Target, a PqiC family protein from Pseudomonas: MKKLTILFLVFTLSACSSPDIHYYTLQGLYIPHDKVTMPAPGFRLEVLKVSVPVQVDSPELVVRRNDTGLDILENDRWSAPLADEYQAAMTDRLERRLGTHNSSHLTNTEKLPVISVKIKVRRFESLPGQYDFVDAVWSLTERRGGGREARTLSCSSEFSKPAAADLNSVVMAHQKVLDELAEVIARTLSSWIVNNGGENCQS

Starting binder, a nanobody (VHH) of 116 residues: EVKLVESGGGLVQPGGSLRLSCAASGSISNFRATGWYRQTPGKQRDLVADIYSSDLTSYGDSVKGRFTISRDNTKNTVYLQMNSLKPEDTAVYYCYGFTRGRKFYWGQGTQVTVSS

In silico complex, binder last:
Amino acid sequence: MKKLTILFLVFTLSACSSPDIHYYTLQGLYIPHDKVTMPAPGFRLEVLKVSVPVQVDSPELVVRRNDTGLDILENDRWSAPLADEYQAAMTDRLERRLGTHNSSHLTNTEKLPVISVKIKVRRFESLPGQYDFVDAVWSLTERRGGGREARTLSCSSEFSKPAAADLNSVVMAHQKVLDELAEVIARTLSSWIVNNGGENCQS
Amino acid sequence: EVKLVESGGGLVQPGGSLRLSCAASGSISNFRATGWYRQTPGKQRDLVADIYSSDLTSYGDSVKGRFTISRDNTKNTVYLQMNSLKPEDTAVYYCYGFTRGRKFYWGQGTQVTVSS
Repeated sequence: MKKLTILFLVFTLSACSSPDIHYYTLQGLYIPHDKVTMPAPGFRLEVLKVSVPVQVDSPELVVRRNDTGLDILENDRWSAPLADEYQAAMTDRLERRLGTHNSSHLTNTEKLPVISVKIKVRRFESLPGQYDFVDAVWSLTERRGGGREARTLSCSSEFSKPAAADLNSVVMAHQKVLDELAEVIARTLSSWIVNNGGENCQS
Repeated sequence: EVKLVESGGGLVQPGGSLRLSCAASGSISNFRATGWYRQTPGKQRDLVADIYSSDLTSYGDSVKGRFTISRDNTKNTVYLQMNSLKPEDTAVYYCYGFTRGRKFYWGQGTQVTVSS
């Protein structure tokens, strides 16, 4: 009993010296007005698993030091794996812009066509005090009920935002990149499904 | 290296219009993105509008539908048409350019004041 008490006390003293860990999310607090006025769409939305570059696929935030260096920030973390943060944040943004509600739910008994969105992030750069930069390829796949052959549209996009030196500003700049990526995807999707054969990526 | 010079700011009544210009000392074809931010005292710079080399445009929520960004590559100039101005649009407006070398350049800003 005394040896266990002494060991427990030493262990608690070490824990008190540990630095705080800060968690960040790509989810925004603001909900755009445009979702409220949109009519119900004639399709169901599914945002597939997002891939991110292996260099930033870390629980910790990864920032660029210079042209050749990366820092893995020991005390600053995404609230979930970055790919999952990206998928959830894009799903929320796209559903609001397109007027779809829980279109990632199970079976759609209304026989609506399914539009799947696939996103591959090729570059995810954060340089505190300078910029955020994102390069992504993404595709839309439409599957009709009872149909056989899906149709697909593939696009690429890049975005840049200034970022102040603090990590809150870096994460907020990435949130704005996601806003713009979602805008482009939503505009392209809306044009593509209405035209039923258009293959132009909206800019 | 690259200089950006804003012009067209000033005092205007609510409901009025202004057109801002941003002249670059070098070719704007070297920009991946260019556009406008604005800043009110005590706040961070907020996105007003940007235009990418792909011709993609983006607008801040509070200016969407009232402001239009454009560029003229032959004149190395970026424009911001501001319509239906509100007192909330009062700010210093900064032009920016983001080059292919991944550097942000900022102008010195131009004051826009919307007051009756």

Residues are numbered sequentially along each chain, not by an antibody scheme. The site spanned a set of target strands and a neighboring helix. The strands offered Tyr131, Phe133, Phe159 and Pro162 for packing, among the charges of Arg123, Glu158 and Lys161, while the helix presented Glu180, Glu183, Val184 and Arg187. The binder's CDR1 and CDR3 lay against the strands, and its CDR2 reached across to the helix. All structures and binding outcomes described here were predicted by computer rather than measured.

## Candidate 1: R32N and R102H

The starting sequence served as the first working design. Its Arg32 formed a salt bridge with target Glu158 and leaned on Phe133, while its Arg102 paired with Glu125 and lay against Tyr131 and Phe133, near the like charge of Arg123. With R32N and R102H, the candidate was predicted to bind far more weakly. It could not be placed reliably on the target. Losing both salt bridges may have been responsible, though the substitutions' effects could not be separated.

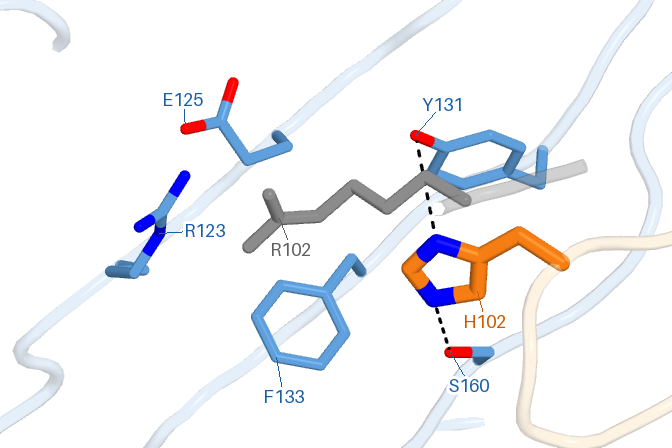
R102H beside target Arg123, Glu125, Tyr131 and Phe133, with the old side chain in gray, the new one in orange and target residues in blue. In every panel, a dashed line is a polar contact in that particular model; a bond that most other predictions lack is treated as absent in the text.

## Candidate 2: S58K

Binder Ser58, in CDR2, rested against Glu180 of the target helix and hydrogen-bonded to it. S58K rendered the binder far less potent in the prediction. The lysine reached target Glu183 for a salt bridge, but the bond to Glu180 was gone. Binder Tyr52 and Leu56 also came away from target Phe159, and Tyr52 lost its bond to the Ser160 backbone. The long side chain probably gained its charge pair at the cost of unseating CDR2.

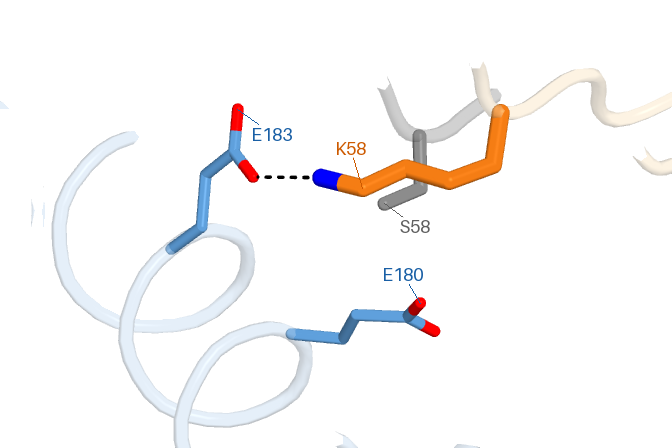
S58K beside target Glu180 and Glu183.

## Candidate 3: S54F and F104W

Binder Ser54, in CDR2, only grazed target Ser203, whereas Phe104, in CDR3, nestled against target Tyr131, Lys161 and Pro162. With S54F and F104W in place, predicted binding fell sharply. No dependable model of the complex emerged. Both substitutions added bulk, and either might have been too large for its surroundings.

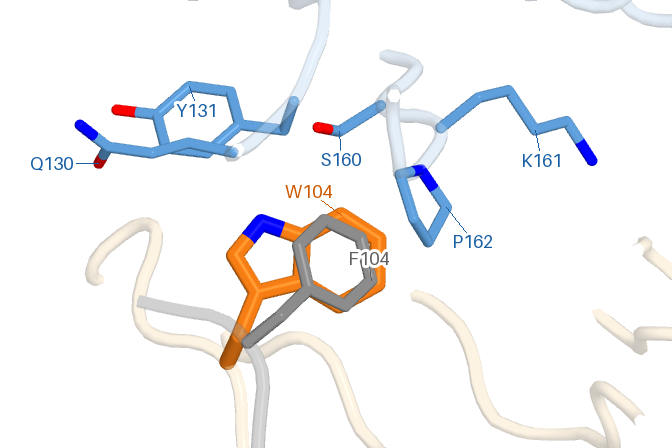
F104W among target Gln130, Tyr131, Lys161 and Pro162.

## Candidate 4: R32Y

This substitution replaced the CDR1 arginine that paired with target Glu158 and touched Phe133. Introducing R32Y was expected to lower binding. The tyrosine lay against target Phe133, Glu158 and Phe159 and hydrogen-bonded to both the side chain and backbone of Glu158. These neutral contacts apparently did not make up for a positive charge facing the glutamate.

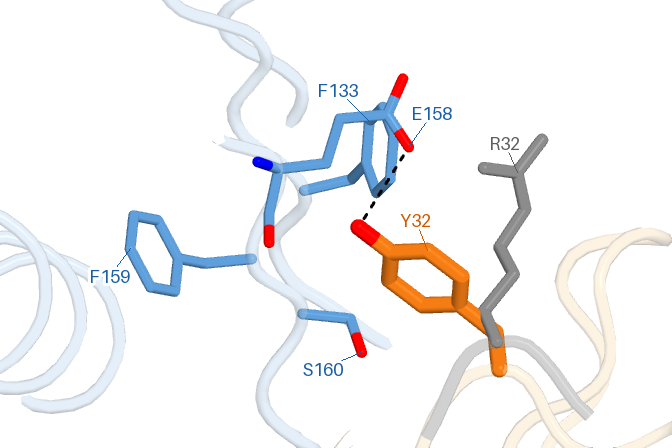
R32Y beside target Phe133, Glu158 and Phe159.

## Candidate 5: Y52F

Binder Tyr52, in CDR2, sat against target Phe159 and hydrogen-bonded to the Ser160 backbone and to Glu180, linking strand and helix. When Y52F was modeled, the complex was greatly destabilized, and the binder's position became uncertain. Phenylalanine lacks only the hydroxyl of tyrosine, which suggested that this group's hydrogen bonding helped to anchor the loop.

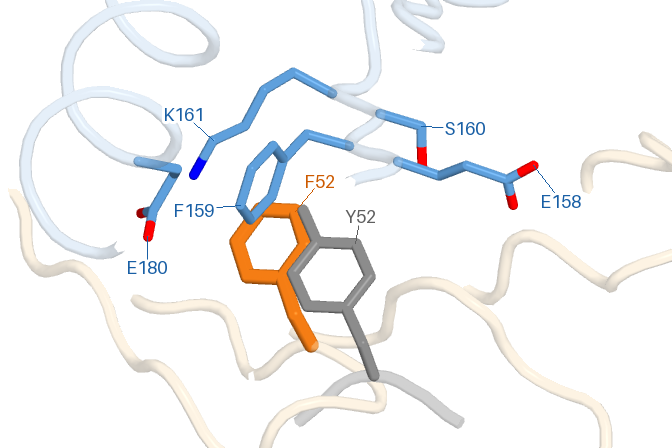
Y52F beside target Phe159, Ser160 and Glu180.

## Candidate 6: Y52L and F104P

Two binder rings were replaced: Tyr52, which linked target Phe159, Ser160 and Glu180, and Phe104, which met Tyr131, Lys161 and Pro162. Swapped into the working design, Y52L and F104P severely impaired computed binding. No trustworthy arrangement was found. Leucine cannot make the tyrosine's hydrogen bonds, and proline offers less surface while constraining the backbone, so both could have contributed.

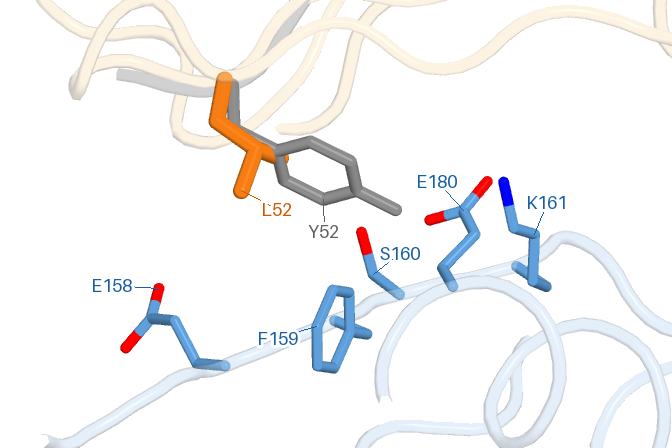
Y52L, laid onto the working design's pose, near target Phe159, Ser160 and Glu180.

## Candidate 7: S58A and F104E

Binder Ser58 bonded to target Glu180, and binder Phe104 covered the patch around Tyr131 and Pro162. The candidate carrying S58A and F104E was predicted to bind much more weakly than the working design. Its contacts could not be established. Alanine removed a hydrogen-bonding group and glutamate brought a charge to a largely nonpolar patch, either of which could have been costly.

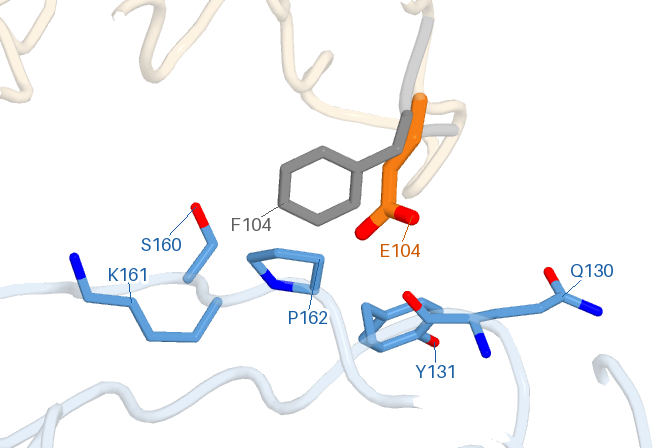
F104E, overlaid on the working design's pose, near target Tyr131, Lys161 and Pro162.

## Candidate 8: R102D

Binder Arg102, in CDR3, lay on target Tyr131 and Phe133, attracted by Glu125 but close to the positive Arg123. R102D left the binder about equally potent in the prediction, and it was not adopted. The aspartate formed a salt bridge with Arg123, but now faced a like charge in Glu125 and no longer covered the rings. Binder Arg32 also came near target Arg123. With both charges present on the target, the reversal seemed to trade one attraction and repulsion for another.

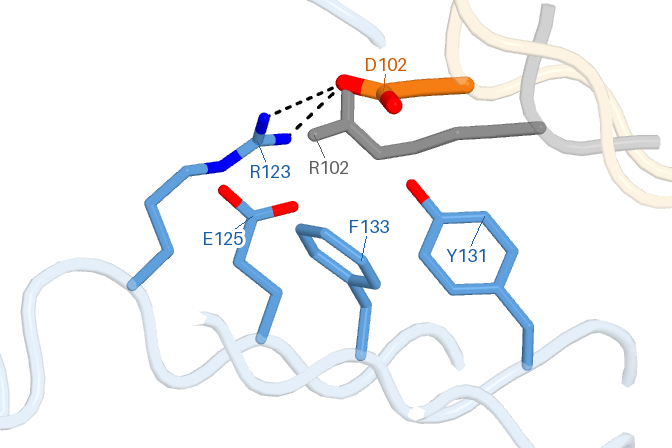
R102D beside target Arg123, Glu125, Tyr131 and Phe133.

## Candidate 9: D55G and R102Y

Binder Asp55, in CDR2, made only glancing contact with target Ser203, while binder Arg102 occupied the mixed patch of charges and rings. With D55G and R102Y in place, predicted binding rose, and this became the working design. Gly55 remained peripheral. Tyr102 hydrogen-bonded to target Arg123 and packed against it, Tyr131 and Phe133, and binder Tyr52 gained a bond to target Lys161. A neutral, polar ring plausibly kept the packing without any charge conflict, although glycine's flexibility might also have helped.

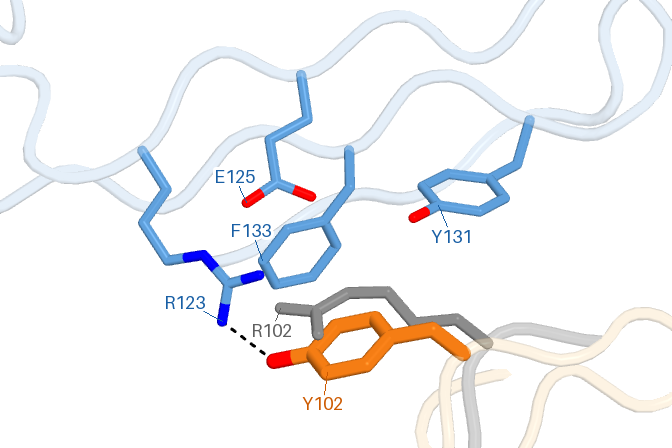
R102Y beside target Arg123, Glu125, Tyr131 and Phe133.

## Candidate 10: F98L and Y102R

In CDR3, Phe98 lay against target Tyr131, Phe133 and Ser160, and Tyr102 engaged the same rings along with Arg123. Introducing F98L and Y102R was expected to lower binding greatly, and no clear binding mode appeared. Arginine may have restored the repulsion from Arg123. Since the starting design had accommodated that arginine, losing the flat face of Phe98 probably mattered too.

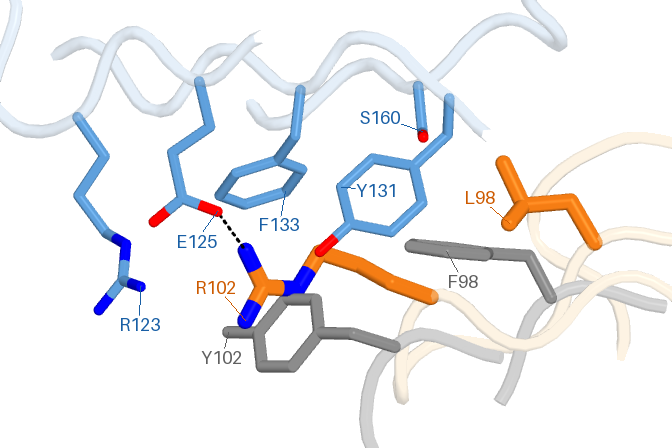
Y102R and F98L among target Arg123, Glu125, Tyr131, Phe133 and Ser160.

## Candidate 11: R32Y

In the updated working design, the main contact of Arg32 was its salt bridge with target Glu158. When R32Y was modeled in this background, the complex was strongly destabilized. This time the tyrosine's contacts could not be assigned. The result again pointed to the value of the charge pair, though the contacts did not explain the larger penalty.

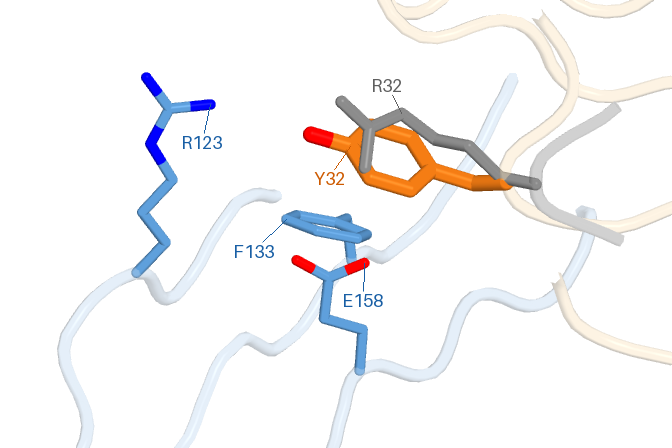
R32Y near target Arg123, Phe133 and Glu158.

## Candidate 12: F104P

Binder Phe104 still rested on target Tyr131, Lys161 and Pro162. Swapped in alone, F104P badly impaired computed binding. The proline merely brushed target Gln130, while binder Phe98 lost contact with Phe133 and Tyr102 stopped packing against Arg123. New contacts from binder Arg32, Gln44 and Tyr96, to target Ser160, Asp166 and Pro162 respectively, did not compensate. Proline likely distorted CDR3 as well as removing a well-fitted ring.

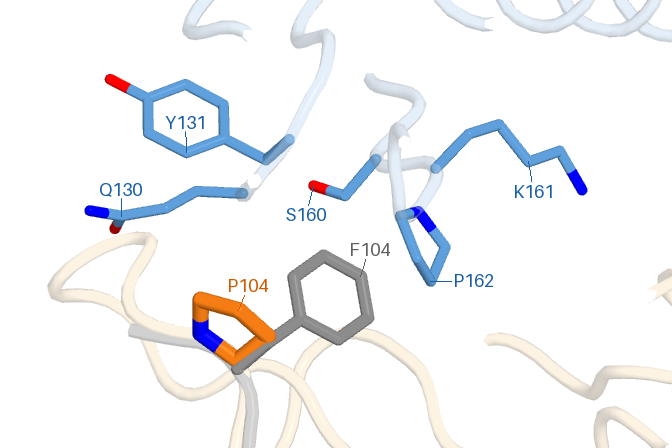
F104P among target Gln130, Tyr131, Lys161 and Pro162.

## Candidate 13: S58N

Binder Ser58 touched target Glu180 and hydrogen-bonded to it. The S58N candidate was predicted to bind more strongly than the working design, and replaced it. Asparagine kept both interactions, while binder Tyr52 lost its bonds to target Lys161 and Glu180. A compact amide may have met the glutamate at a better angle, but the contacts alone did not account for the gain.

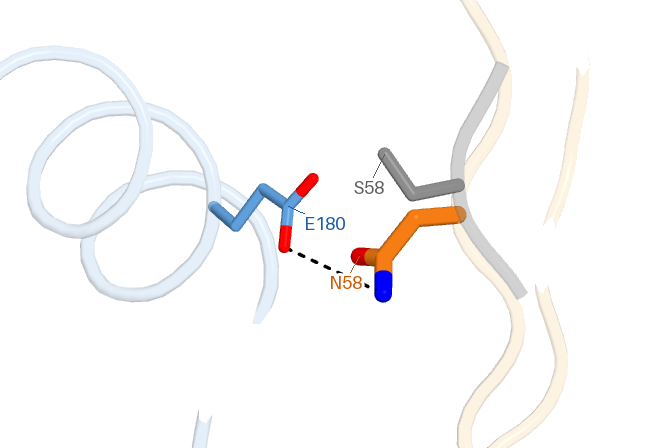
S58N beside target Glu180.

## Candidate 14: T57I

Binder Thr57, in CDR2, lay just within reach of target Arg187 and Ser203. T57I left predicted potency about the same, so threonine was kept. The isoleucine only skimmed Ser203, suggesting that extra nonpolar surface had little to rest against here.

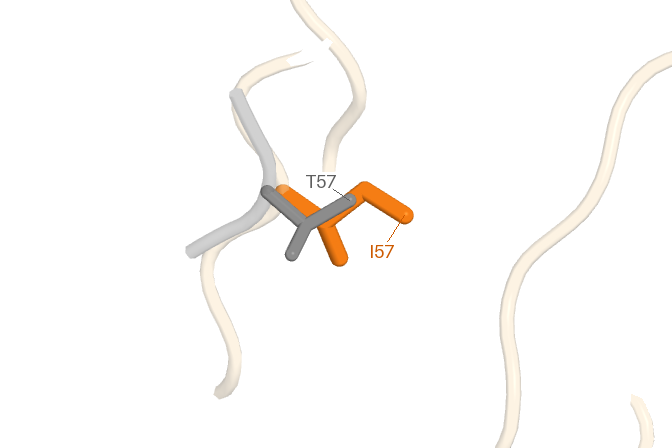
T57I, with no target residue close enough to be drawn.

## Candidate 15: L56F

Binder Leu56, in CDR2, contacted target Phe159, Val184 and Ser203, where strand met helix. With L56F in place, predicted binding rose, and the substitution was carried forward. Phenylalanine retained those partners and extended to target Glu180 and Glu183. Binder Tyr52 regained its bond to Glu180 and packed against it, and the backbone of binder Thr57 bonded to target Arg187. The broader ring probably filled the junction better and settled the loop against the helix.

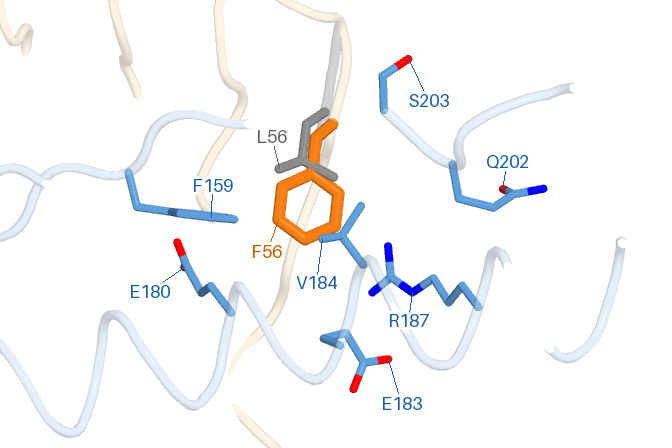
L56F among target Phe159, Glu180, Glu183, Val184 and Ser203.

## Candidate 16: Y52L and F98L

Binder Tyr52 now lay against target Glu158, Phe159 and Glu180, bonding to Glu180 and the Ser160 backbone, while binder Phe98 covered Tyr131, Phe133 and Ser160. Swapped into the working design, Y52L and F98L greatly impaired computed binding. The model gave no convincing placement. Leucine presumably could not replace the flat rings or the tyrosine hydroxyl, though each substitution's share remained unknown.

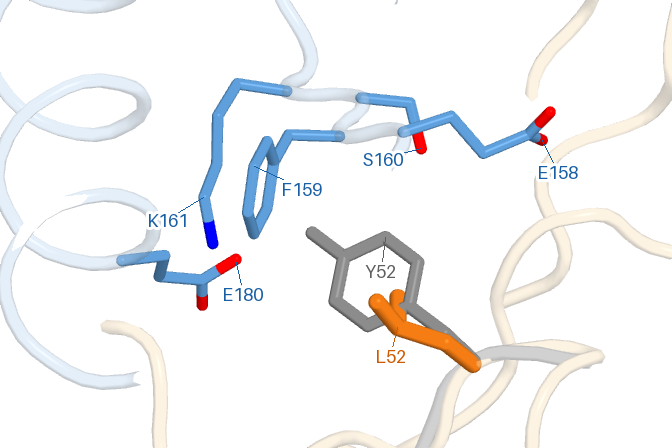
Y52L, superimposed on the working design's pose, near target Glu158, Phe159, Ser160 and Glu180.

## The resulting design

Candidate 15 was the best overall. It carried D55G, L56F, S58N and R102Y, had a confidently modeled interface, and was predicted to bind far better than the starting nanobody.

Final sequence: EVKLVESGGGLVQPGGSLRLSCAASGSISNFRATGWYRQTPGKQRDLVADIYSSGFTNYGDSVKGRFTISRDNTKNTVYLQMNSLKPEDTAVYYCYGFTRGYKFYWGQGTQVTVSS

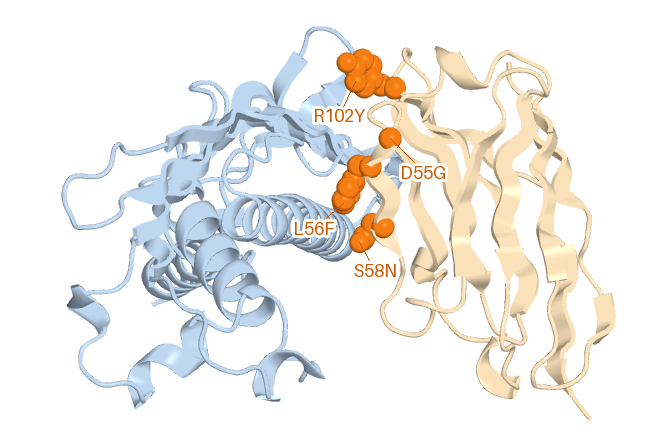
The whole final complex, with the target in pale blue, the binder in pale orange and the side chains that differ from the start as orange spheres.

On the target's strands, the predictions favored an aromatic CDR3: phenylalanines at binder positions 98 and 104 against Tyr131 and its neighbors, and a tyrosine at 102 beside Arg123, whose benefit was seen only together with Gly55. Around this core, binder Arg32 supplied a positive partner for target Glu158. Binder Asp50 paired with target Lys161, and framework Tyr37 and Trp106 rested on target Pro162, though these three were never varied.

Toward the helix, the predictions favored a CDR2 with tyrosine at 52 to bond to the target's Ser160 backbone, a broad nonpolar ring at 56 against Phe159 and Val184, and a compact hydrogen-bonding residue at 58, preferably asparagine, facing Glu180. They argued against removing the Tyr52 hydroxyl or the Arg32 charge, placing a long lysine at 58, or putting proline at 104. Every candidate that altered Phe98 or Phe104 fared far worse, mostly alongside another substitution, so the predictions favored keeping both rings.